Q: What is the target, and what is the starting binder?

A: The target is a DUF86 domain-containing protein from Micrococcales, possibly just one domain of it, and the binder is a nanobody. Both the structures and the effects on binding described here are inferred by computation, not measured.

Target sequence: MRLESAKLLWDASEAAKAVRTFTEDVTRDQFFADLLLRSAVERQLEVLGEALVRLRRDDLETAGRIPDLRKIIGMRNVIAHEYGDIDYETVWVVVTKYIGPLIADLDRLLAEADSPTDPIKLGSP

Starting nanobody: QVQLVESGGGSVQAGGSLRLSCAASGTTLEDYIVGWFRQAPGKEREGVAALRPLFETPYYADSVKGRFTVSLDNAKNTVYLQMNSLKPEDTALYYCAATENGGKGHLDEKYYDYWGQGTQVTVSA

Predicted starting complex, target first:
């Protein structure tokens, strides 16, 4: 894995973990009632999406190892339309359904970047 | 050029069921928001149900919750509206619509760019 790709994965992981932290023990009703919380989550989803768009552009092979990549990048379109009403139902689905699995996927990829490259695995074919 | 073709309209007695279909060409519906709208005689057109397929997020008007279900068949590029427990007040011309708009607009017709011709649903007492 390239160093630049690992940095983008790290940026994505930090943003996703921030979303999880902000929404820990938050109910749906609390989320919809709290403009400050929704704004904070939106900001981190934008940071997350930007990192993954750059990863897809610059390292398609690594990006292809993220199962929900297309969904997370698509979330940018949901939140980037700030001149219209934001679809907070979809934001809530991403927070509750897709953020956890994404963090697990990103942590797996980052663990590979931090692990010593196994010379047998890379040099033996 | 997105084209939408509705089918499945007809006449049923109250308590019956119908399934409407919206087949698309010129695009992949998974990348869109797809909405179902209806217009009864003498009334304004109203949003009935919508689907954001990428996130598997359905939306329903209160008047149809629990009775109507929206779904996508990606292989056929077709969205379905399953209408159960039909009532005479469900009698209307039903339209399929689609948009790339990422914001909140899923039951508001002003956000939809592409429209089908409509299919008539008539529910007898």
């Amino acid at each position: 894995m390239r160093l630049e790709s690992a940095k983008l994965l790290w940026d994505a992981s930090e943003a996703a973990k921030a979303v999880r932290t902000f929404t820990e023990d938050v109910t749906r009703d609390q989320f919809f009632a709290d403009l400050l919380l929704r704004s904070a989550v939106e900001r981190q989803l934008e940071v997350l999406g930007e990192a993954l768009v750059r990863l897809r552009r610059d390292d398609l092979e690594t990006a292809g190892r993220i199962p929900d990549l297309r969904k997370i990048i698509g979330m940018r379109n949901v939140i980037a339309h700030e001149y219209g009403d934001i679809d907070y139902e979809t934001v809530w689905v991403v927070v509750t359904k897709y953020i956890g699995p994404l963090i697990a996927d990103l942590d797996r990829l980052l663990a590979e970047a931090d692990s010593p490259t196994d010379p047998i695995k890379l040099g033996s074919p | 050029q997105v084209q939408l073709v509705e089918s499945g309209g007809g006449s049923v007695q109250a308590g019956g069921s119908l399934r409407l279909s919206c087949a698309a060409s010129g695009t992949t519906l998974e990348d869109y928001i797809v909405g179902w709208f209806r217009q009864a005689p003498g009334k304004e057109r109203e949003g009935v149900a919508a689907l954001r397929p990428l996130f598997e997020t359905p939306y329903y008007a209160d008047s149809v919750k629990g009775r109507f279900t929206v779904s996508l068949d990606n292989a056929k590029n077709t969205v379905y509206l399953q209408m159960n427990s039909l009532k005479p007040e469900d009698t209307a011309l039903y339209y399929c619509a689609a948009t790339e708009n990422g914001g909140k607009g899923h039951l508001d017709e002003k956000y939809y760019d592409y429209w089908g011709q409509g299919t008539q649903v008539t529910v007898s007492a």

Q: Where is the site?

A: It spans a helical stretch of the target from Arg70 to Val78, a loop containing Asp85 and Asp87, and a second helical stretch containing Glu89, Thr90 and Val94. Numbering is sequential along each chain, with no antibody scheme.

The binder's CDR1 residues Glu30 and Asp31 form salt bridges with target Arg70. In CDR2, Arg52 pairs with target Asp87, Leu54 and Phe55 lie against the helices, Glu56 pairs with target Lys97, and Tyr59 hydrogen-bonds to target Asp87 and Thr90. From CDR3, Lys104 rests against target Asp85.

Q: The first trial makes the binder replacements L54F, G103S and K104L. What happens?

A: The combination is predicted to be deleterious. Originally, binder Leu54 lies against target Arg70 and Lys71, Gly103 skims the region around Asn77 and Asp85, and Lys104 meets Asp85. The variant cannot be placed reliably on the target, so there are no new contacts to compare and no single replacement to blame. The starting design remains the current lead.

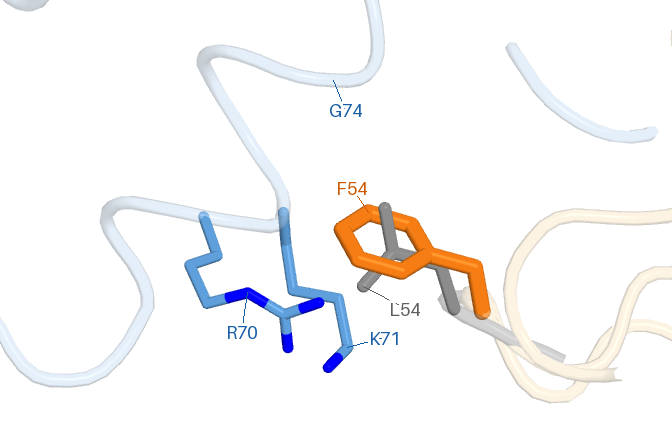
L54F near target Arg70, Lys71 and Gly74, with the old side chain in gray, the new one in orange and target residues in blue. Only one of the repeated predictions is pictured each time, with dashes for its possible hydrogen bonds; some don't hold up in repeat predictions, and the text doesn't count them.

Q: What about F55Y, in CDR2?

A: This variant is predicted to bind more tightly and becomes the current lead. Binder Phe55 sits among target Lys71, Gly74, Met75, Val78, Thr90 and Val94. Tyrosine keeps most of that packing and adds hydrogen bonds to the backbone of Lys71 and Met75. The likely advantage is that its ring still covers the largely nonpolar patch while its hydroxyl finds polar partners.

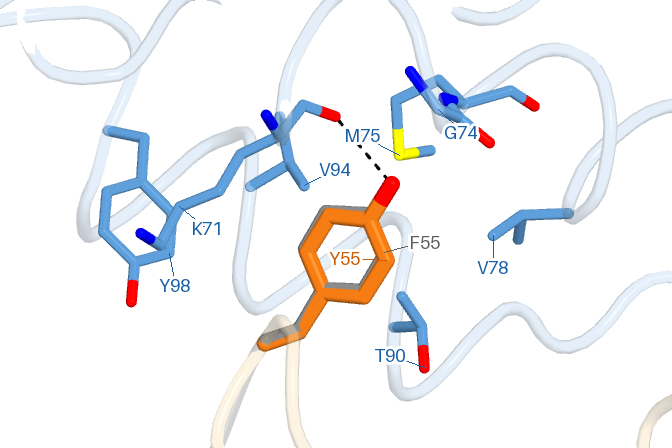
F55Y among target Lys71, Gly74, Met75, Val78, Thr90 and Val94.

Q: How does K104A, in CDR3, fare?

A: It is predicted to be neutral and is not kept. Binder Lys104 and Ala104 both touch target Asp85 and share a backbone-to-backbone hydrogen bond with it. That bond needs no particular side chain, which may explain why the lysine's charge seems dispensable even beside an acid.

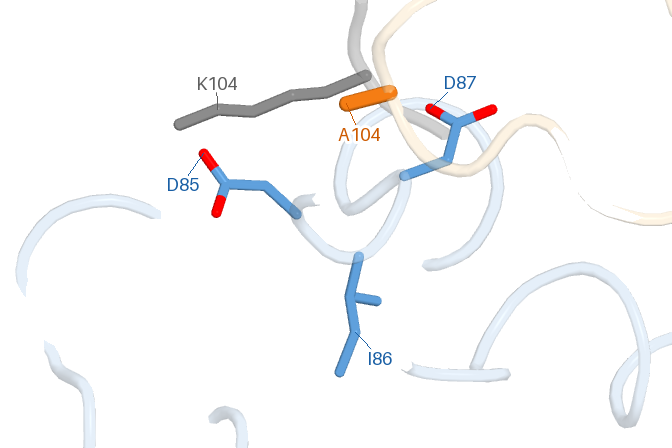
K104A beside target Asp85, Ile86 and Asp87.

Q: And Y55N?

A: The variant is predicted to bind far more weakly, so Tyr55 stays. The binder's tyrosine bonds to the target backbone and fits against Met75, Val78 and Val94, whereas with asparagine no dependable binding arrangement emerges. Asparagine can form hydrogen bonds, but it probably lacks the reach and nonpolar surface needed here.

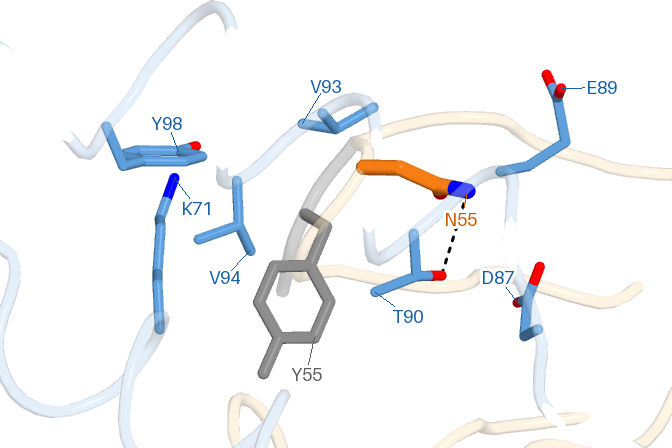
Y55N with target Lys71, Thr90, Val93 and Val94.

Q: What comes of combining T57V, K104A and G105P?

A: Together they are predicted to be beneficial, and all three enter the current lead. Binder Thr57 only grazes target Thr90 and Val93, while valine, similar in shape but nonpolar, settles against both. Ala104 keeps the backbone bond to target Asp85 and now leans on Asp87. Neither glycine nor proline at 105 makes lasting contact here, though proline may stiffen CDR3. Since K104A alone is predicted neutral, the other replacements are the likelier contributors, but neither is isolated.

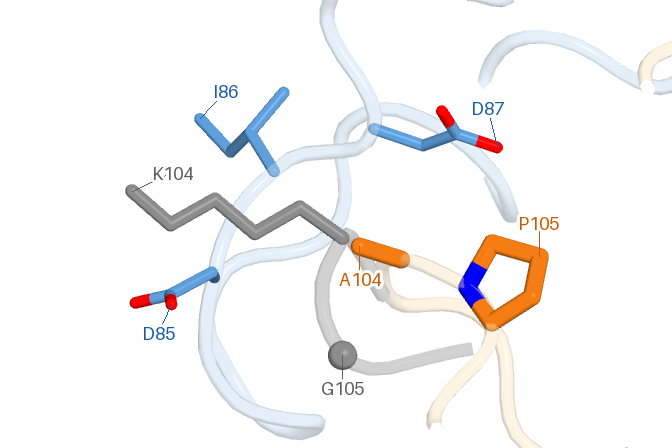
K104A and G105P near target Asp85, Ile86 and Asp87.

Q: What do V57K and G102Y do together?

A: They are predicted to be strongly deleterious, and both are dropped. Binder Lys57 gains a salt bridge with target Glu89 but gives up valine's contacts with Thr90 and Val93. Tyr102 presses against target Asn77, which glycine only brushes, and binder Arg52 loses touch with target Val78. The new charge pair may not repay the lost packing, although this trial cannot separate the replacements.

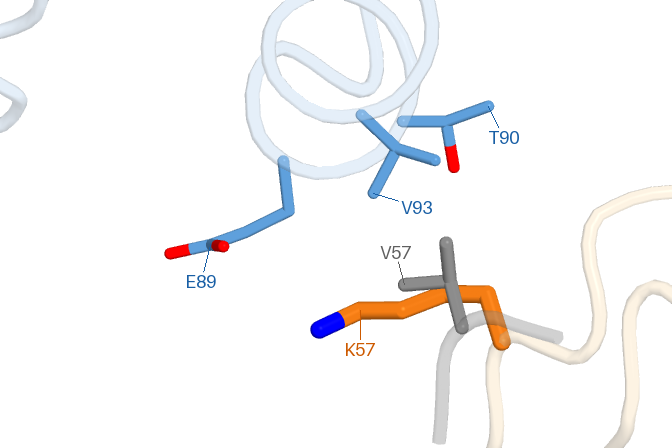
V57K beside target Glu89, Thr90 and Val93.

Q: How about D31N, R52L and G103P?

A: Much weaker binding is predicted, leaving the current lead unchanged. Binder Asn31 has a hydrogen bond to target Arg70 in place of a salt bridge. Leu52 still touches target Thr90 but loses arginine's contact with Val78 and its salt bridge with Asp87. Pro103 meets target Tyr83 and Gly84 more fully than glycine does, and binder His106 picks up Asp87, while Val57 slips off Thr90. Losing the charge pairs is a plausible cause, but the proline could also matter.

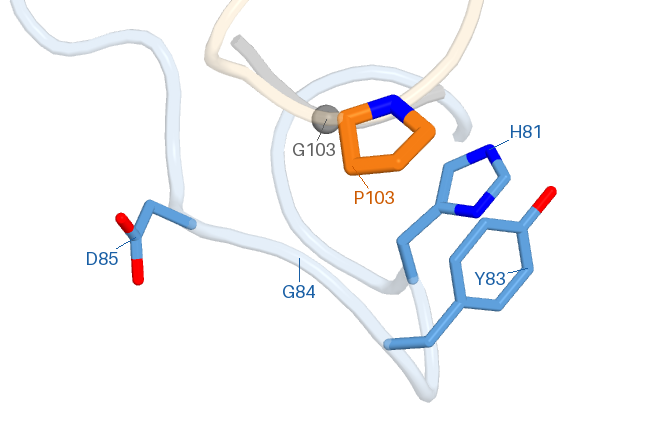
G103P near target His81, Tyr83, Gly84 and Asp85.

Q: What is the effect of G102M?

A: The prediction is neutral, and glycine stays. Binder Gly102 lightly touches target Asn77 and Tyr83, and methionine only glances off Tyr83, so its extra length seems to find little to hold. Neighboring Gly103 gains a backbone hydrogen bond with Tyr83, without an evident net benefit.

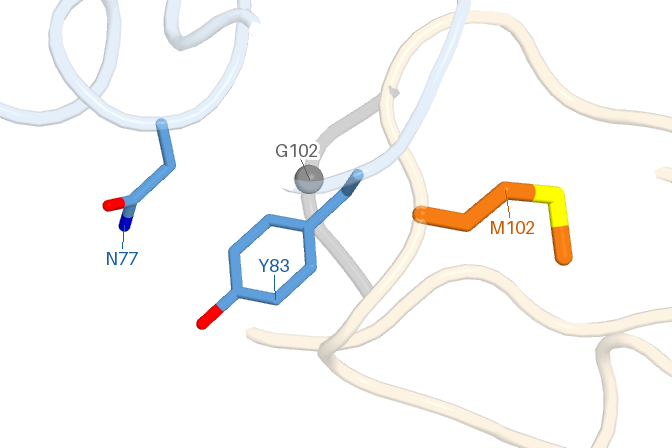
G102M near target Asn77 and Tyr83.

Q: What follows from D31W, Y59R and G103Y?

A: This set is predicted to be highly deleterious and is discarded. Binder Trp31 loses the salt bridge with target Arg70 and only skims the helix. Arg59 makes no lasting contact, despite the nearby acids, whereas Tyr59 hydrogen-bonds to target Asp87 and lies against Glu89. Tyr103 gains packing with target Tyr83, but binder Leu54 loses Arg70. With losses in several places, the cause cannot be narrowed to one.

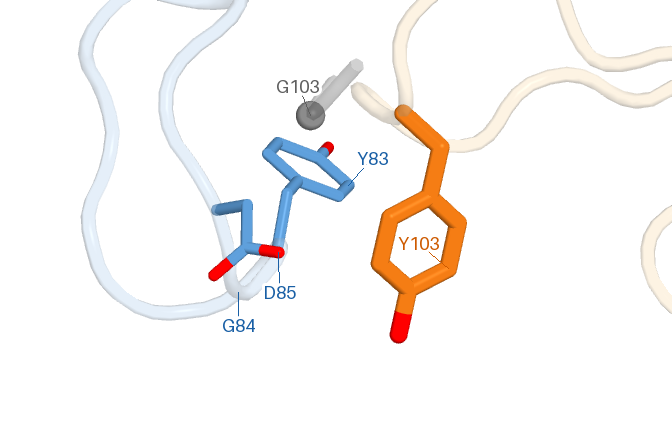
G103Y beside target Tyr83, Gly84 and Asp85.

Q: What about G102Y paired with Y111R?

A: The pair is predicted to bind more tightly, and both join the current lead. Binder Tyr102 rests against target Asn77 and Tyr83, which glycine hardly reaches. Arg111 just brushes target Asp85, where Tyr111 has no regular contact. Better packing and a positive charge near the acidic loop could each help. The result also suggests that V57K was the main problem in the earlier trial with G102Y.

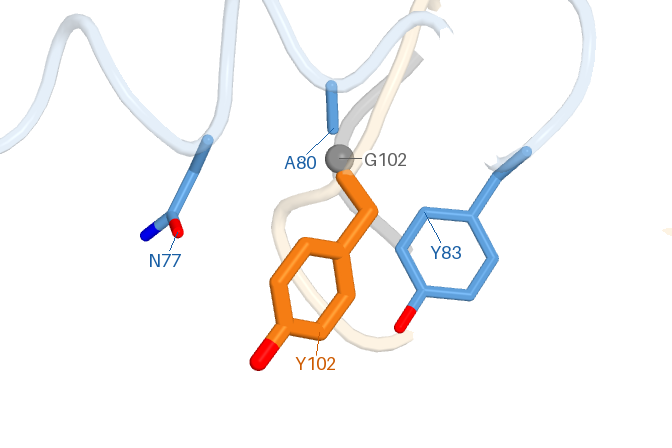
G102Y with target Asn77, Ala80 and Tyr83.

Q: How does R52N turn out?

A: It is predicted to weaken binding greatly, so Arg52 is retained. The binder's arginine stretches across target Val78 and Thr90 and forms a salt bridge with Asp87, while the asparagine variant has no reliable placement. Length and positive charge both probably matter, which also fits the earlier trial containing R52L.

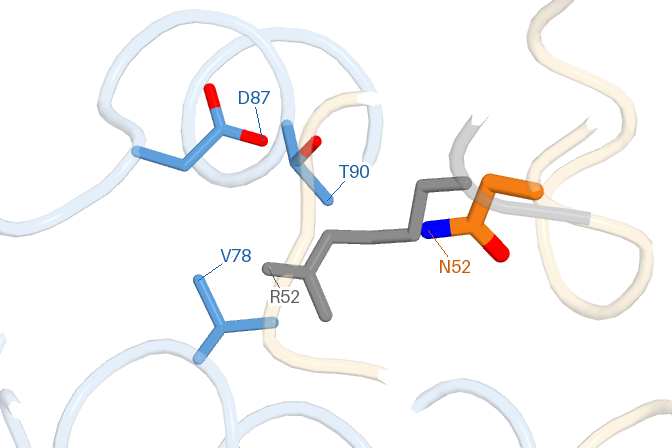
R52N with target Val78, Asp87 and Thr90.

Q: And D31A, in CDR1?

A: This replacement is predicted to be neutral and is not adopted. Binder Ala31 gives up the salt bridge with target Arg70, while Ala104 gains contact with target Asp85. The bridge may be worth little because binder Glu30 also pairs with Arg70. Its loss is therefore unlikely to explain the trials containing D31N and D31W.

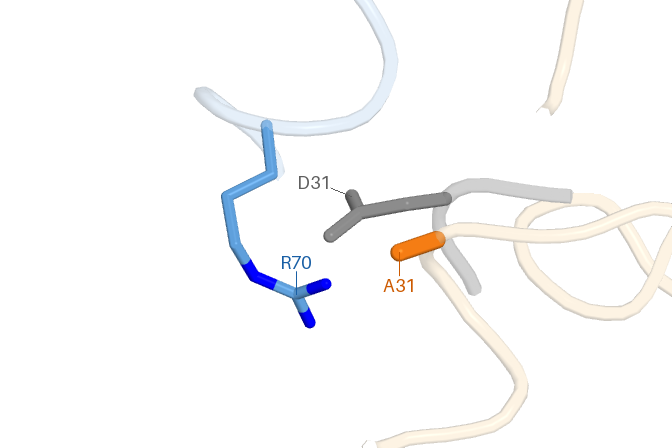
D31A beside target Arg70.

Q: What does E100Q do?

A: No real change in binding is predicted, and the current lead keeps glutamate. Neither side chain at this CDR3 position stays in contact with the target, so its charge appears to matter little.

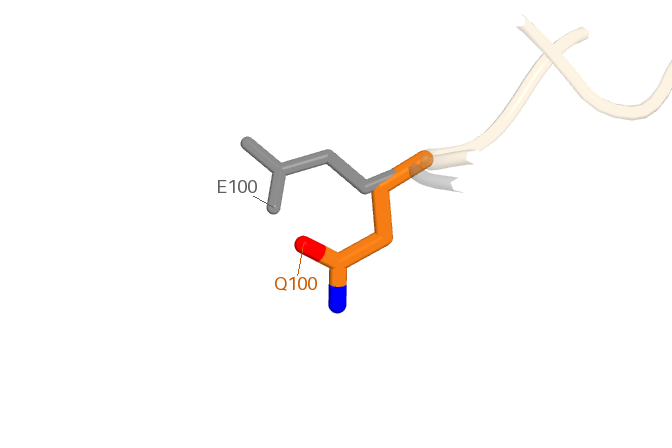
E100Q, with no target residue close enough to be drawn.

Q: What happens with L54A and Y55G?

A: They are predicted to be severely deleterious and are not carried forward. Binder Leu54 lies against target Arg70 and Lys71, and Tyr55 supplies nonpolar packing and backbone hydrogen bonds. Alanine and glycine keep none of this, and the nanobody adopts a different pose. Given the Y55N result, losing the ring may be enough, so leucine's own contribution is uncertain.

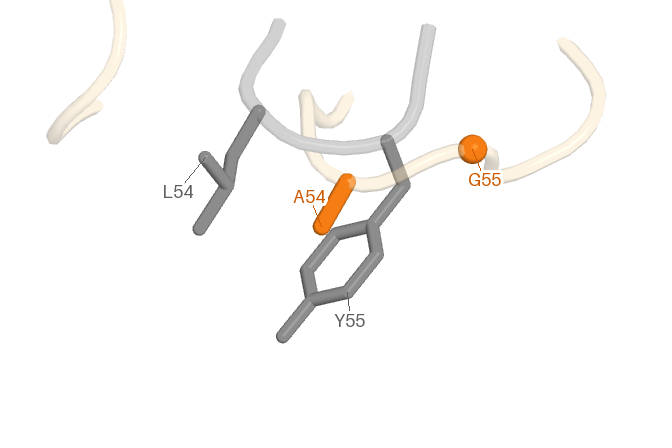
Y55G and L54A, with the old binder laid onto the new pose and no target residue close enough to be drawn.

Q: What about V57H with H106W?

A: This variant is predicted to bind much more weakly, and the current lead stands. Binder His57 touches only target Val93, where valine also reaches Glu89 and Thr90. Trp106 trades histidine's hydrogen bond with target Asp85 for bonding and packing with Asp87. Elsewhere, binder Arg52 loses Val78, Ala104 loses Asp87, and Gly103 loses its backbone bond to Asn77. Either larger side chain might be disturbing its neighbors' fit.

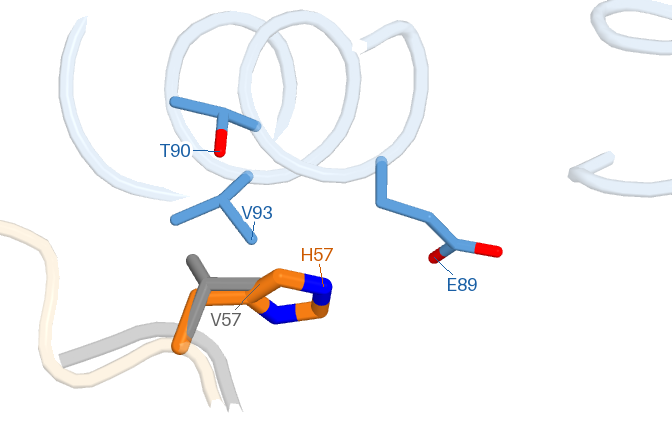
V57H beside target Glu89, Thr90 and Val93.

Q: How does Y102K compare?

A: It is predicted to be neutral, so tyrosine stays. Binder Lys102 keeps the contacts with target Asn77 and Tyr83 and adds a salt bridge with Glu82, while Ala104 gains contact with Asp85. A ring is evidently not required here, and the added bridge brings no clear predicted gain.

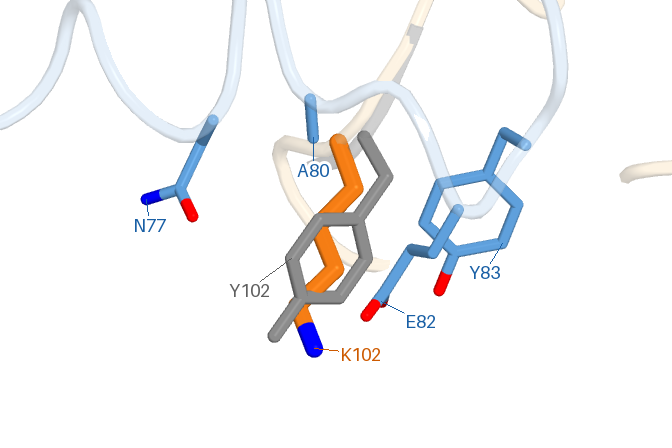
Y102K with target Asn77, Ala80, Glu82 and Tyr83.

Q: Which design is best overall?

A: It is the one carrying F55Y, T57V, G102Y, K104A, G105P and Y111R. It is predicted to bind far more tightly than the start, with a confidently modelled interface.

Final nanobody: QVQLVESGGGSVQAGGSLRLSCAASGTTLEDYIVGWFRQAPGKEREGVAALRPLYEVPYYADSVKGRFTVSLDNAKNTVYLQMNSLKPEDTALYYCAATENYGAPHLDEKRYDYWGQGTQVTVSA

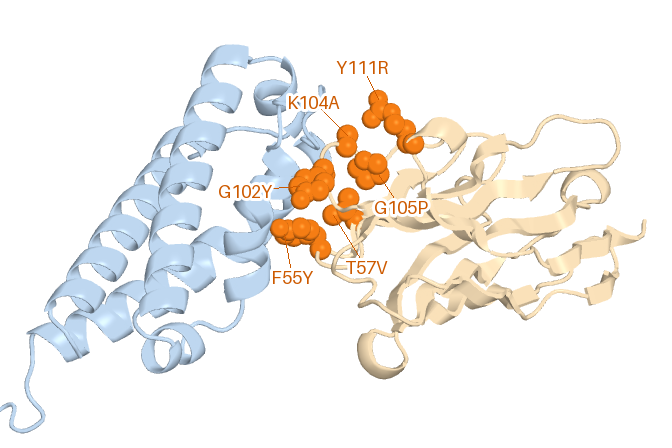
The whole final complex, with the target in pale blue, the binder in pale orange and side chains that differ from the start as orange spheres.

Q: What does this target want from a binder?

A: The predictions favor an interface centered on the binder's CDR2. The clearest preferences are tyrosine at 55, covering the patch around target Met75, Val78 and Val94 while bonding to the backbone, and arginine at 52, reaching target Asp87. Combined trials also support a compact nonpolar valine at 57 and keeping Leu54 and Tyr59. In CDR3, tyrosine or lysine at 102 fits against target Asn77 and Tyr83, while Gly103, Ala104, Pro105 and His106 lie along Asn77 and the acidic loop. Binder positions 31, 100 and 104 each tolerate losing their charge.

The predictions argue most directly against shortening the side chains at 52 or 55. Less certainly, they disfavor larger polar residues at 57, tryptophan at 106 and replacing Gly103, and they give no reason to trade close packing for an extra salt bridge.